Questions and answers on a nanobody against a tick MATH domain

What is the target? It is a TRAF1-6 MATH domain-containing protein from Rhipicephalus, a genus of ticks; the stretch shown may be one domain of a longer protein. MATH domains are best known for recognizing short peptide segments of partner proteins.

Target sequence: MFPGPYRAASKAGVFIGMLAFYDIYAKHELLTKDSDLEYIAVHGTVGGYAIYVDCWLQREDNGEDTVHFSPRLCGGEWDHYLQWPFSKKITVIVTHLTNSEKDIRLPMKEVSGHDYIKKPDSASCNLPVDSEDVKWKDLELNGFIVNKTLYVNIEFE

What is the binder? It is a nanobody, a single antibody domain that reaches its target mainly through three loops, CDR1, CDR2 and CDR3. Residues are numbered sequentially along each chain as shown, not by an antibody scheme.

Starting nanobody: EVQLVESGGGLVQPGGSLRLSCAASGRTSSIRLMGWFRQAPGQEREFVALIYKSDESTDYSDSAKGRFTISRDNAKNTVYLQMNSLKPEDTGVYFCAAQFVRESNKLYWGQGTQVTVSS

A model of the two together, with the target as the first chain:
């Protein structure tokens, strides 16, 4: 049985949520020498927190393409019941549908600035933070993209 | 490196309007977003508005919604803040800011432009 796109929380008290970046090849095909940056934004909820996660695709000067992720906390219906300022560690888990041992964990740097961790203004999002990069070629060649879709799990620890 | 130059500040009566401009020059590739922050005397700098470069999506603080509009001129790497229905509490120094992809927790700042709303 395949592990699929979902992951369990790593331990008690940890929250996790799955996001899917559909049609990612369509965005990758837009990268050129003159248009070297594209992204897809997906909305989700983790542990009651509303978020967007931006998946960034970038063509480097050496011609190699990289991928990274930028979570941002957004105004959500549960905000009055949640801990603010935000204090959890965020990890993006690039999710391998058939072999969970291949998952790639991309932790964020410590998130501490007011405009990143405050309770968001209604109907808006805080400033984004960035994950580490992963090579596009590694995602494509190692089977992370299935039916033109890249799956991630966002972990709040 | 990137340079951000603000203009358009000044003195205006309550209920009036101002349009701020911010021109980005130098290193402008990979700018993810540009925005405006403001600082009143004795207060911390606070978010006002931002705009994403790639799709021009925008976000506003609660105090700015409905009165302020951020926009950009892609050809000139310039963002604007149209401020309508100005109030005395809008008084402060308005700073242009830019954030680059991969440079999280870092904002690049202009020198600021003074906005004063008083009779």
């Amino acid at each position: 049985m395949f592990p699929g796109p979902y992951r369990a929380a790593s331990k008690a008290g940890v929250f996790i949520g799955m996001l899917a970046f559909y049609d990612i090849y369509a965005k990758h095909e837009l990268l050129t020498k003159d248009s070297d940056l594209e992204y897809i934004a997906v909305h989700g909820t983790v542990g009651g927190y509303a978020i967007y996660v931006d998946c960034w695709l970038q063509r480097e000067d050496n011609g190699e393409d990289t991928v990274h992720f930028s979570p941002r906390l957004c105004g959500g219906e549960w905000d009055h019941y949640l801990q603010w300022p935000f204090s959890k560690k965020i990890t993006v888990i690039v999710t391998h549908l058939t072999n969970s041992e291949k998952d790639i964990r991309l932790p964020m740097k410590e998130v501490s600035g007011h405009d990143y961790i405050k309770k968001p203004d209604s109907a808006s999002c805080n400033l984004p933070v960035d994950s580490e990069d992963v090579k596009w070629k590694d995602l494509e060649l190692n089977g992370f993209i299935v039916n033109k879709t890249l799956y991630v799990n966002i972990e709040f620890e | 490196e990137v340079q951000l130059v603000e203009s358009g500040g000044g003195l205006v009566q309550p209920g009036g309007s101002l349009r701020l401009s911010c021109a980005a020059s130098g290193r402008t590739s990979s700018i993810r977003l540009m925005g405006w922050f403001r600082q009143a005397p004795g207060q911390e700098r606070e978010f006002v508005a931002l705009i994403y470069k790639s799709d021009e999506s925008t976000d506003y603080s609660d105090s700015a919604k409905g009165r302020f509009t951020i926009s950009r001129d892609n050809a000139k790497n310039t963002v604007y803040l149209q401020m309508n229905s100005l109030k005395p509490e809008d008084t402060g120094v308005y700073f242009c800011a830019a954030q680059f992809v991969r440079e999280s927790n870092k904002l690049y700042w202009g020198q600021g432009t003074q906005v004063t709303v008083s009779s």

How far can the answers be trusted? Every structure and every binding outcome here is computed, not measured in a laboratory, and whether any of these nanobodies really binds is unknown.

Where does the nanobody sit? The modelled site on the target combines strand residues (L37 to Y39, D54, W56, Q58 to E60, H68, S70, R72) with a loop running from L127 to D133, and the helix residues D115 and Y116 lie at its edge. It offers greasy and aromatic patches beside both acidic and basic side chains. In the starting model, binder R32 pairs with target D130, binder D55 bonds to target Y39, and binder R102 pairs with target E60 and D133. This nanobody is the reference until a mutant is predicted to do better.

Any binding penalty from L33N, a change in CDR1?
Prediction: yes, a large one, so the reference stays. L33 packs against P128 of the target. With N33 the model finds no dependable placement of the nanobody. A likely reason is that polar asparagine is a poor substitute for a greasy side chain beside proline.

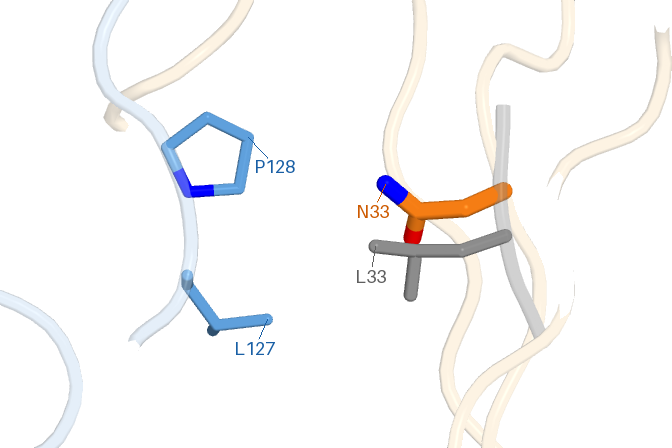
Close-up of L33N, with the old side chain in gray, the new one in orange and target residues L127 and P128 in blue. Throughout, dashed lines are the polar contacts of just the one model drawn; some don't hold up in repeat predictions, and the text doesn't count them.

Would Y52N, in CDR2, hurt how this binder sticks to the target?
Prediction: yes, badly, and the reference is kept. Y52 hydrogen-bonds to target R72, in a neighborhood that also holds W56 and P128. The mutant has no reliable modelled pose. Asparagine is polar but small and lacks an aromatic ring, which probably leaves this spot underfilled.

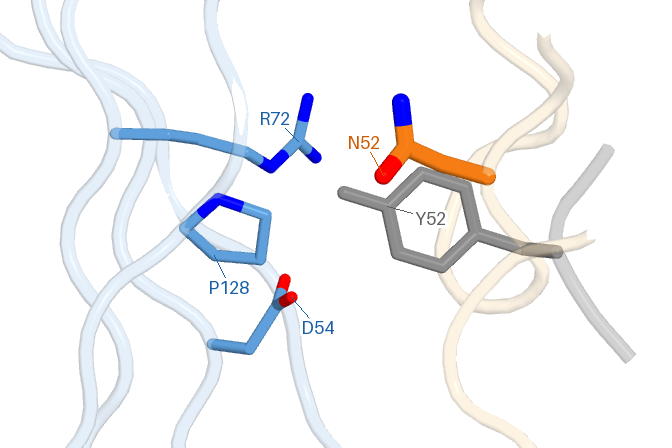
Close-up of Y52N with target residues D54, R72 and P128.

Briefly: S104I, in CDR3, and binding?
Prediction: strongly impaired; the reference does not change. S104 lies against V129 and D130 of the target, and both its side chain and its backbone hydrogen-bond to D130. I104 leaves the model without a trustworthy arrangement. Isoleucine cannot make the side-chain hydrogen bond and is bulkier, which plausibly accounts for the loss.

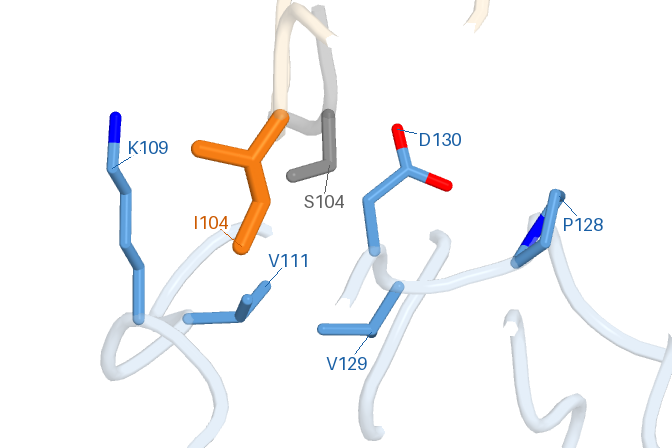
Close-up of S104I with target residues K109, V111, P128, V129 and D130.

What does F100M, in CDR3, do to the binder's affinity for the target?
Prediction: lowers it, so the reference remains. F100 has only marginal contact with target D130, and M100 has no more. The visible difference is next door, where binder Q99 loses its hydrogen bond to target Y116. That may contribute, but the contacts do not show how the change at position 100 causes it.

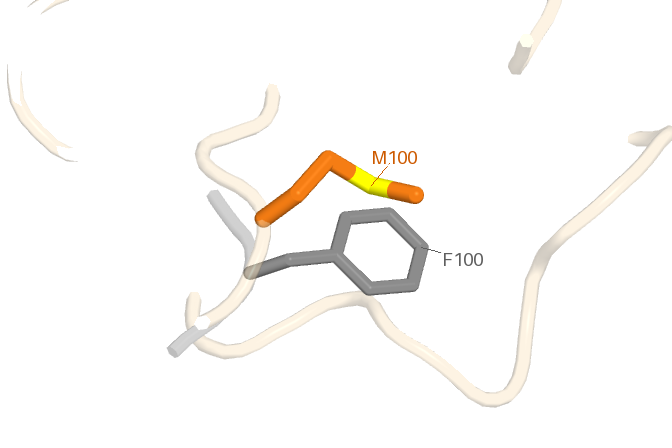
Close-up of F100M, where no target residue is close enough to be drawn.

Any binding penalty from Y52W?
Prediction: none to speak of, and no bonus either; the reference carries on. The hydrogen bond from Y52 to target R72 disappears, but W52 packs against W56, R72 and P128. Elsewhere, binder R32 loses its hydrogen bond to target S70. The broad aromatic surface of tryptophan probably offsets what is lost.

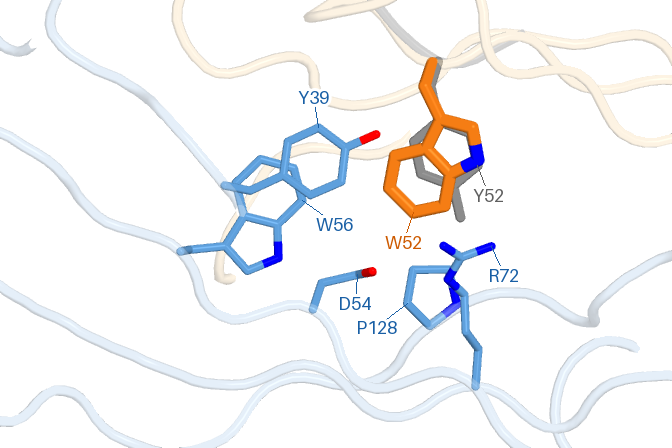
Close-up of Y52W with target residues Y39, D54, W56, R72 and P128.

Would R102P, in CDR3, hurt how this binder sticks to the target?
Prediction: yes, severely, and the reference holds. R102 forms salt bridges with target E60 and D133, a hydrogen bond to T66, and a backbone hydrogen bond to D130. P102 yields no pose the model can stand behind. Proline has no charge and no backbone NH, and it stiffens the chain, any of which could be damaging here.

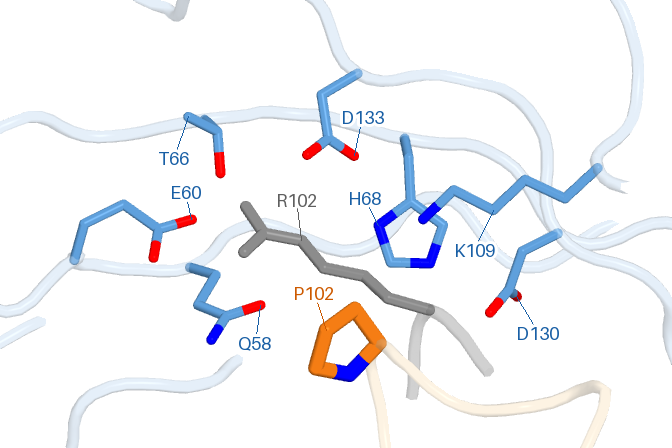
Close-up of R102P with target residues Q58, E60, T66, H68, K109, D130 and D133.

Briefly: R102H and binding?
Prediction: no real effect, so the reference is unchanged. The salt bridges to target E60 and D133 go. In their place, H102 hydrogen-bonds to Q58 and packs against H68, while its backbone bonds to K109 and D130. It seems that new polar and ring contacts can make up for the missing charge pairs.

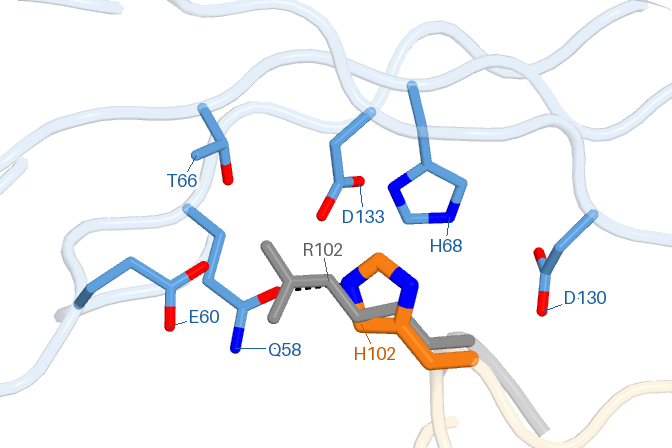
Close-up of R102H with target residues Q58, E60, T66, H68, D130 and D133.

What does S30Y, in CDR1, do to the binder's affinity for the target?
Prediction: raises it, and this mutant becomes the reference. S30 merely grazes target Q58. Y30 packs against D36 and Q58, and its side chain hydrogen-bonds to the backbone of R59. Binder V101 also gains packing on target H68. The larger aromatic side chain, with its hydroxyl, probably helps by filling space that serine leaves empty.

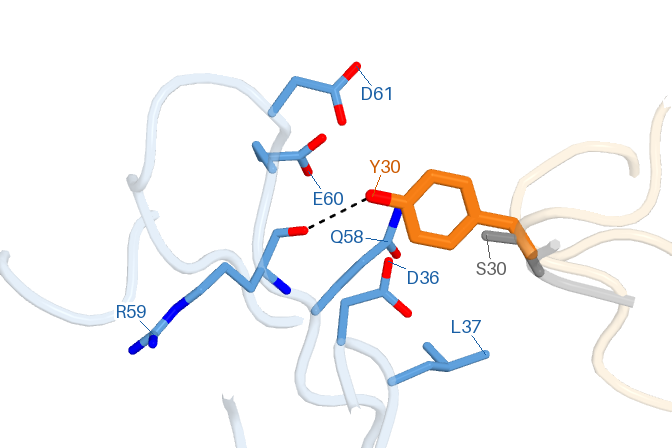
Close-up of S30Y with target residues D36, L37, Q58, R59, E60 and D61.

Any binding penalty from Y52K?
Prediction: yes, a heavy one, and the reference with Y30 stays. In that reference, Y52 packs against target Y39 and W56 and hydrogen-bonds to D54 and R72. K52 gives no credible pose. Lysine could in principle attract D54, but it lacks the ring and brings a positive charge near R72, a likely source of trouble.

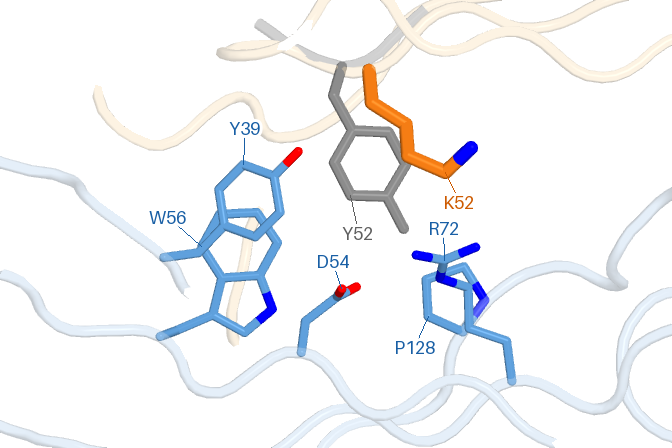
Close-up of Y52K with target residues Y39, D54, W56, R72 and P128.

Would D55V in CDR2, together with R102D, K106R and L107V in CDR3, hurt how this binder sticks to the target?
Prediction: yes, very much, and the reference is retained. Before the changes, D55 hydrogen-bonds to and packs on target Y39, R102 pairs with E60 and D133, K106 only brushes Y116, and L107 packs on L127. Afterward none of the four has a confident position. R102D puts a negative charge where the target is already acidic, a plausible problem, but the four changes cannot be judged separately.

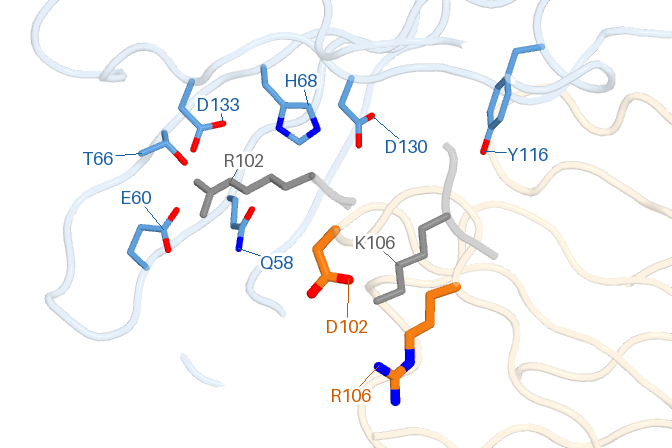
Close-up of R102D and K106R with target residues Q58, E60, T66, H68, Y116, D130 and D133.

Briefly: R102K and binding?
Prediction: improved, and K102 enters the reference. Lysine keeps the salt bridges to target E60 and D133, the hydrogen bond to T66 and the backbone bond to D130, and it adds packing on H68 and D133. Away from the change, binder D59 gains a hydrogen bond to S124 and K65 packs on A123. Keeping the positive charge while gaining contact is a reasonable explanation.

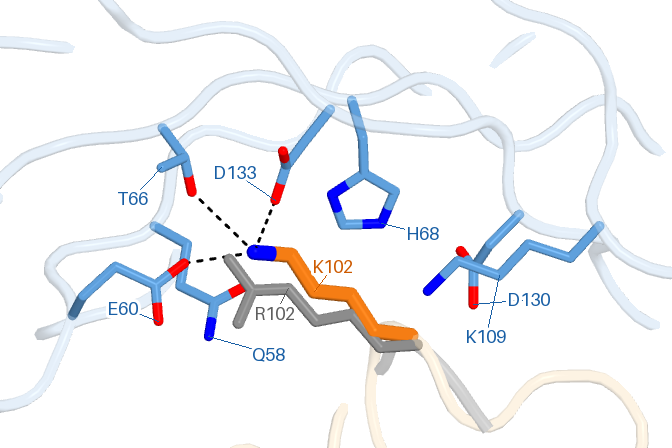
Close-up of R102K with target residues Q58, E60, T66, H68, K109, D130 and D133.

What do I31L in CDR1, S54N in CDR2, and K102L and K106H in CDR3 do together to the binder's affinity for the target?
Prediction: they raise it, and all four join the reference. L31, like I31, only skims target L37. N54 replaces slight contacts with packing on Y39 and a hydrogen bond to the backbone of L37. L102 gives up the salt bridges but still packs on H68 and keeps its backbone bond to D130. H106 has no steady contact. Binder S29 gains a bond to D36, L33 packs on L127 and D59 on C125, while Y52 loses its contacts with Y39, D54 and R72. N54 looks helpful, but the gain belongs to the set.

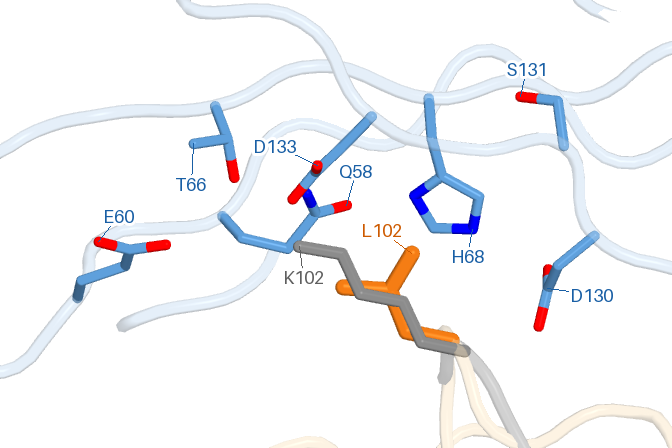
Close-up of K102L with target residues Q58, E60, T66, H68, D130, S131 and D133.

Any binding penalty from S57D, in CDR2?
Prediction: no penalty and no clear benefit, so the reference is untouched. S57 scarcely meets target Y39; D57 hydrogen-bonds to it and forms a salt bridge with R72. Binder Y52 regains contact with Y39 and R72. Against that, L33 loses its packing on L127, and D62 loses hydrogen bonds to D121 and S122. Gains and losses may simply cancel.

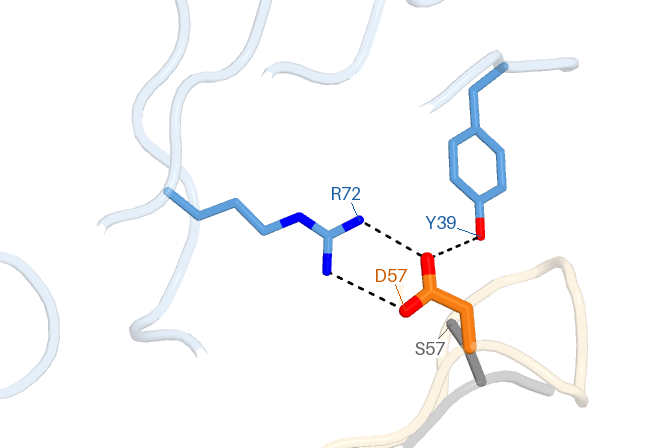
Close-up of S57D with target residues Y39 and R72.

Would L102Y hurt how this binder sticks to the target?
Prediction: yes, it should weaken binding, and L102 stays in the reference. L102 packs on target H68. Y102 instead hydrogen-bonds to Q58, E60, T66 and D133 and packs on Q58 and D133, with the backbone bond to D130 intact. Binder D62 loses a hydrogen bond to S122. The local contacts look richer, so they do not explain the decline.

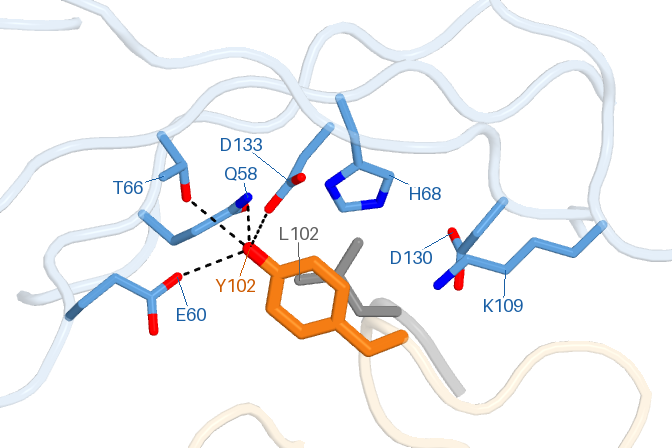
Close-up of L102Y with target residues Q58, E60, T66, H68, K109, D130 and D133.

Briefly: Y30K and R32P in CDR1, N54K in CDR2 and L107H in CDR3, and binding?
Prediction: greatly impaired, with the reference left as it was. Four contacting residues change at once: Y30 on target D36, Q58 and R59; R32 on W56, S70, P128 and D130; N54 on L37 and Y39; and L107 on L127. The model can no longer place the nanobody with confidence. R32P removes the charge that pairs with D130, a probable contributor, though no single change can be blamed.

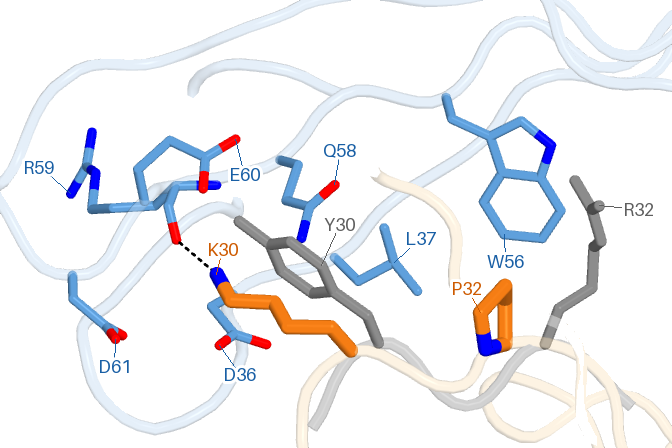
Close-up of Y30K and R32P with target residues D36, L37, W56, Q58, R59, E60 and D61.

What do L31I in CDR1, D55G in CDR2, and L102K and L107F in CDR3 do together to the binder's affinity for the target?
Prediction: they lower it, and the reference stands. K102 recovers salt bridges to target E60 and D133, and F107 still packs on L127, as L107 does. G55, however, has no side chain to hold Y39. Binder L33 also loses L127, F37 loses D115, and N54 loses its bond to the backbone of L37. New contacts from R27, S29 and K53 evidently do not compensate. Losing D55 is a plausible cause, but the changes were made together.

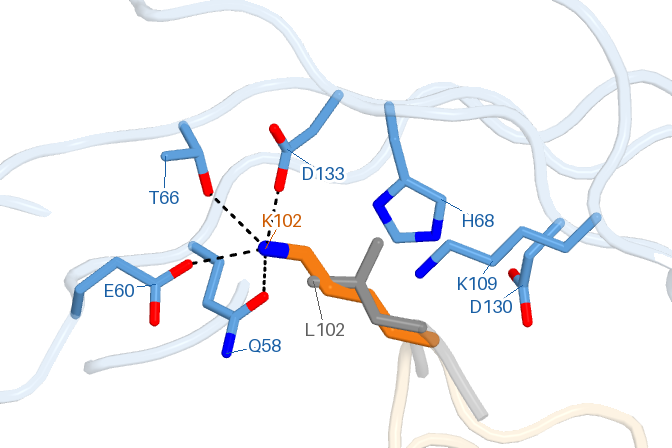
Close-up of L102K with target residues Q58, E60, T66, H68, K109, D130 and D133.

Which nanobody comes out on top? It is the reference carrying S30Y, I31L, S54N, R102L and K106H, predicted to bind far better than the starting nanobody.

Best nanobody: EVQLVESGGGLVQPGGSLRLSCAASGRTSYLRLMGWFRQAPGQEREFVALIYKNDESTDYSDSAKGRFTISRDNAKNTVYLQMNSLKPEDTGVYFCAAQFVLESNHLYWGQGTQVTVSS

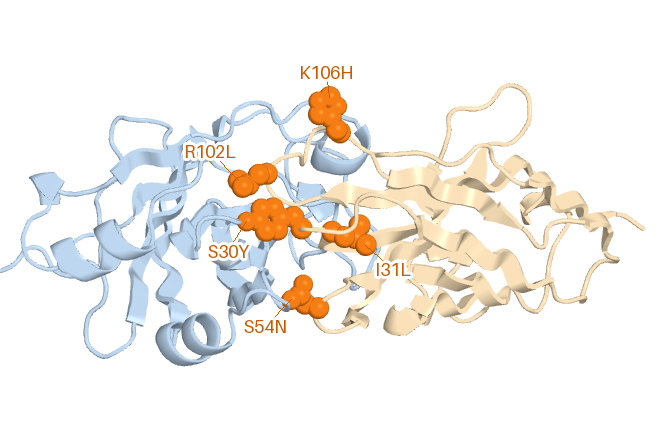
The whole complex, with the target in pale blue, the binder in pale orange and the side chains that differ from the start as orange spheres.

What does this target want from a binder? The predictions favor a greasy side chain at position 33, facing P128 and L127, and an aromatic one at 52, near W56: tyrosine and tryptophan are about equal there, while asparagine and lysine fail. Tyrosine at 30 is favored over serine, reaching D36, Q58 and R59. Small, polar S104 suits the D130 loop, and isoleucine does not.

Position 102 is more forgiving, but its preferences depend on the rest of the nanobody. Lysine beats arginine, and histidine roughly matches it; leucine arrives within a successful set and then outdoes tyrosine. So the salt bridges to E60 and D133 look useful but not essential, and proline is best avoided.

Other advice is more tentative. R32, D55 and L107 hold contacts with D130, Y39 and L127 that seem worth keeping, yet they were changed only alongside other residues. The same doubt covers N54, whose contacts with L37 and Y39 look favorable. Finally, more contacts do not guarantee a better prediction: S57D and L102Y both add bonds at their own positions without improving the expected binding.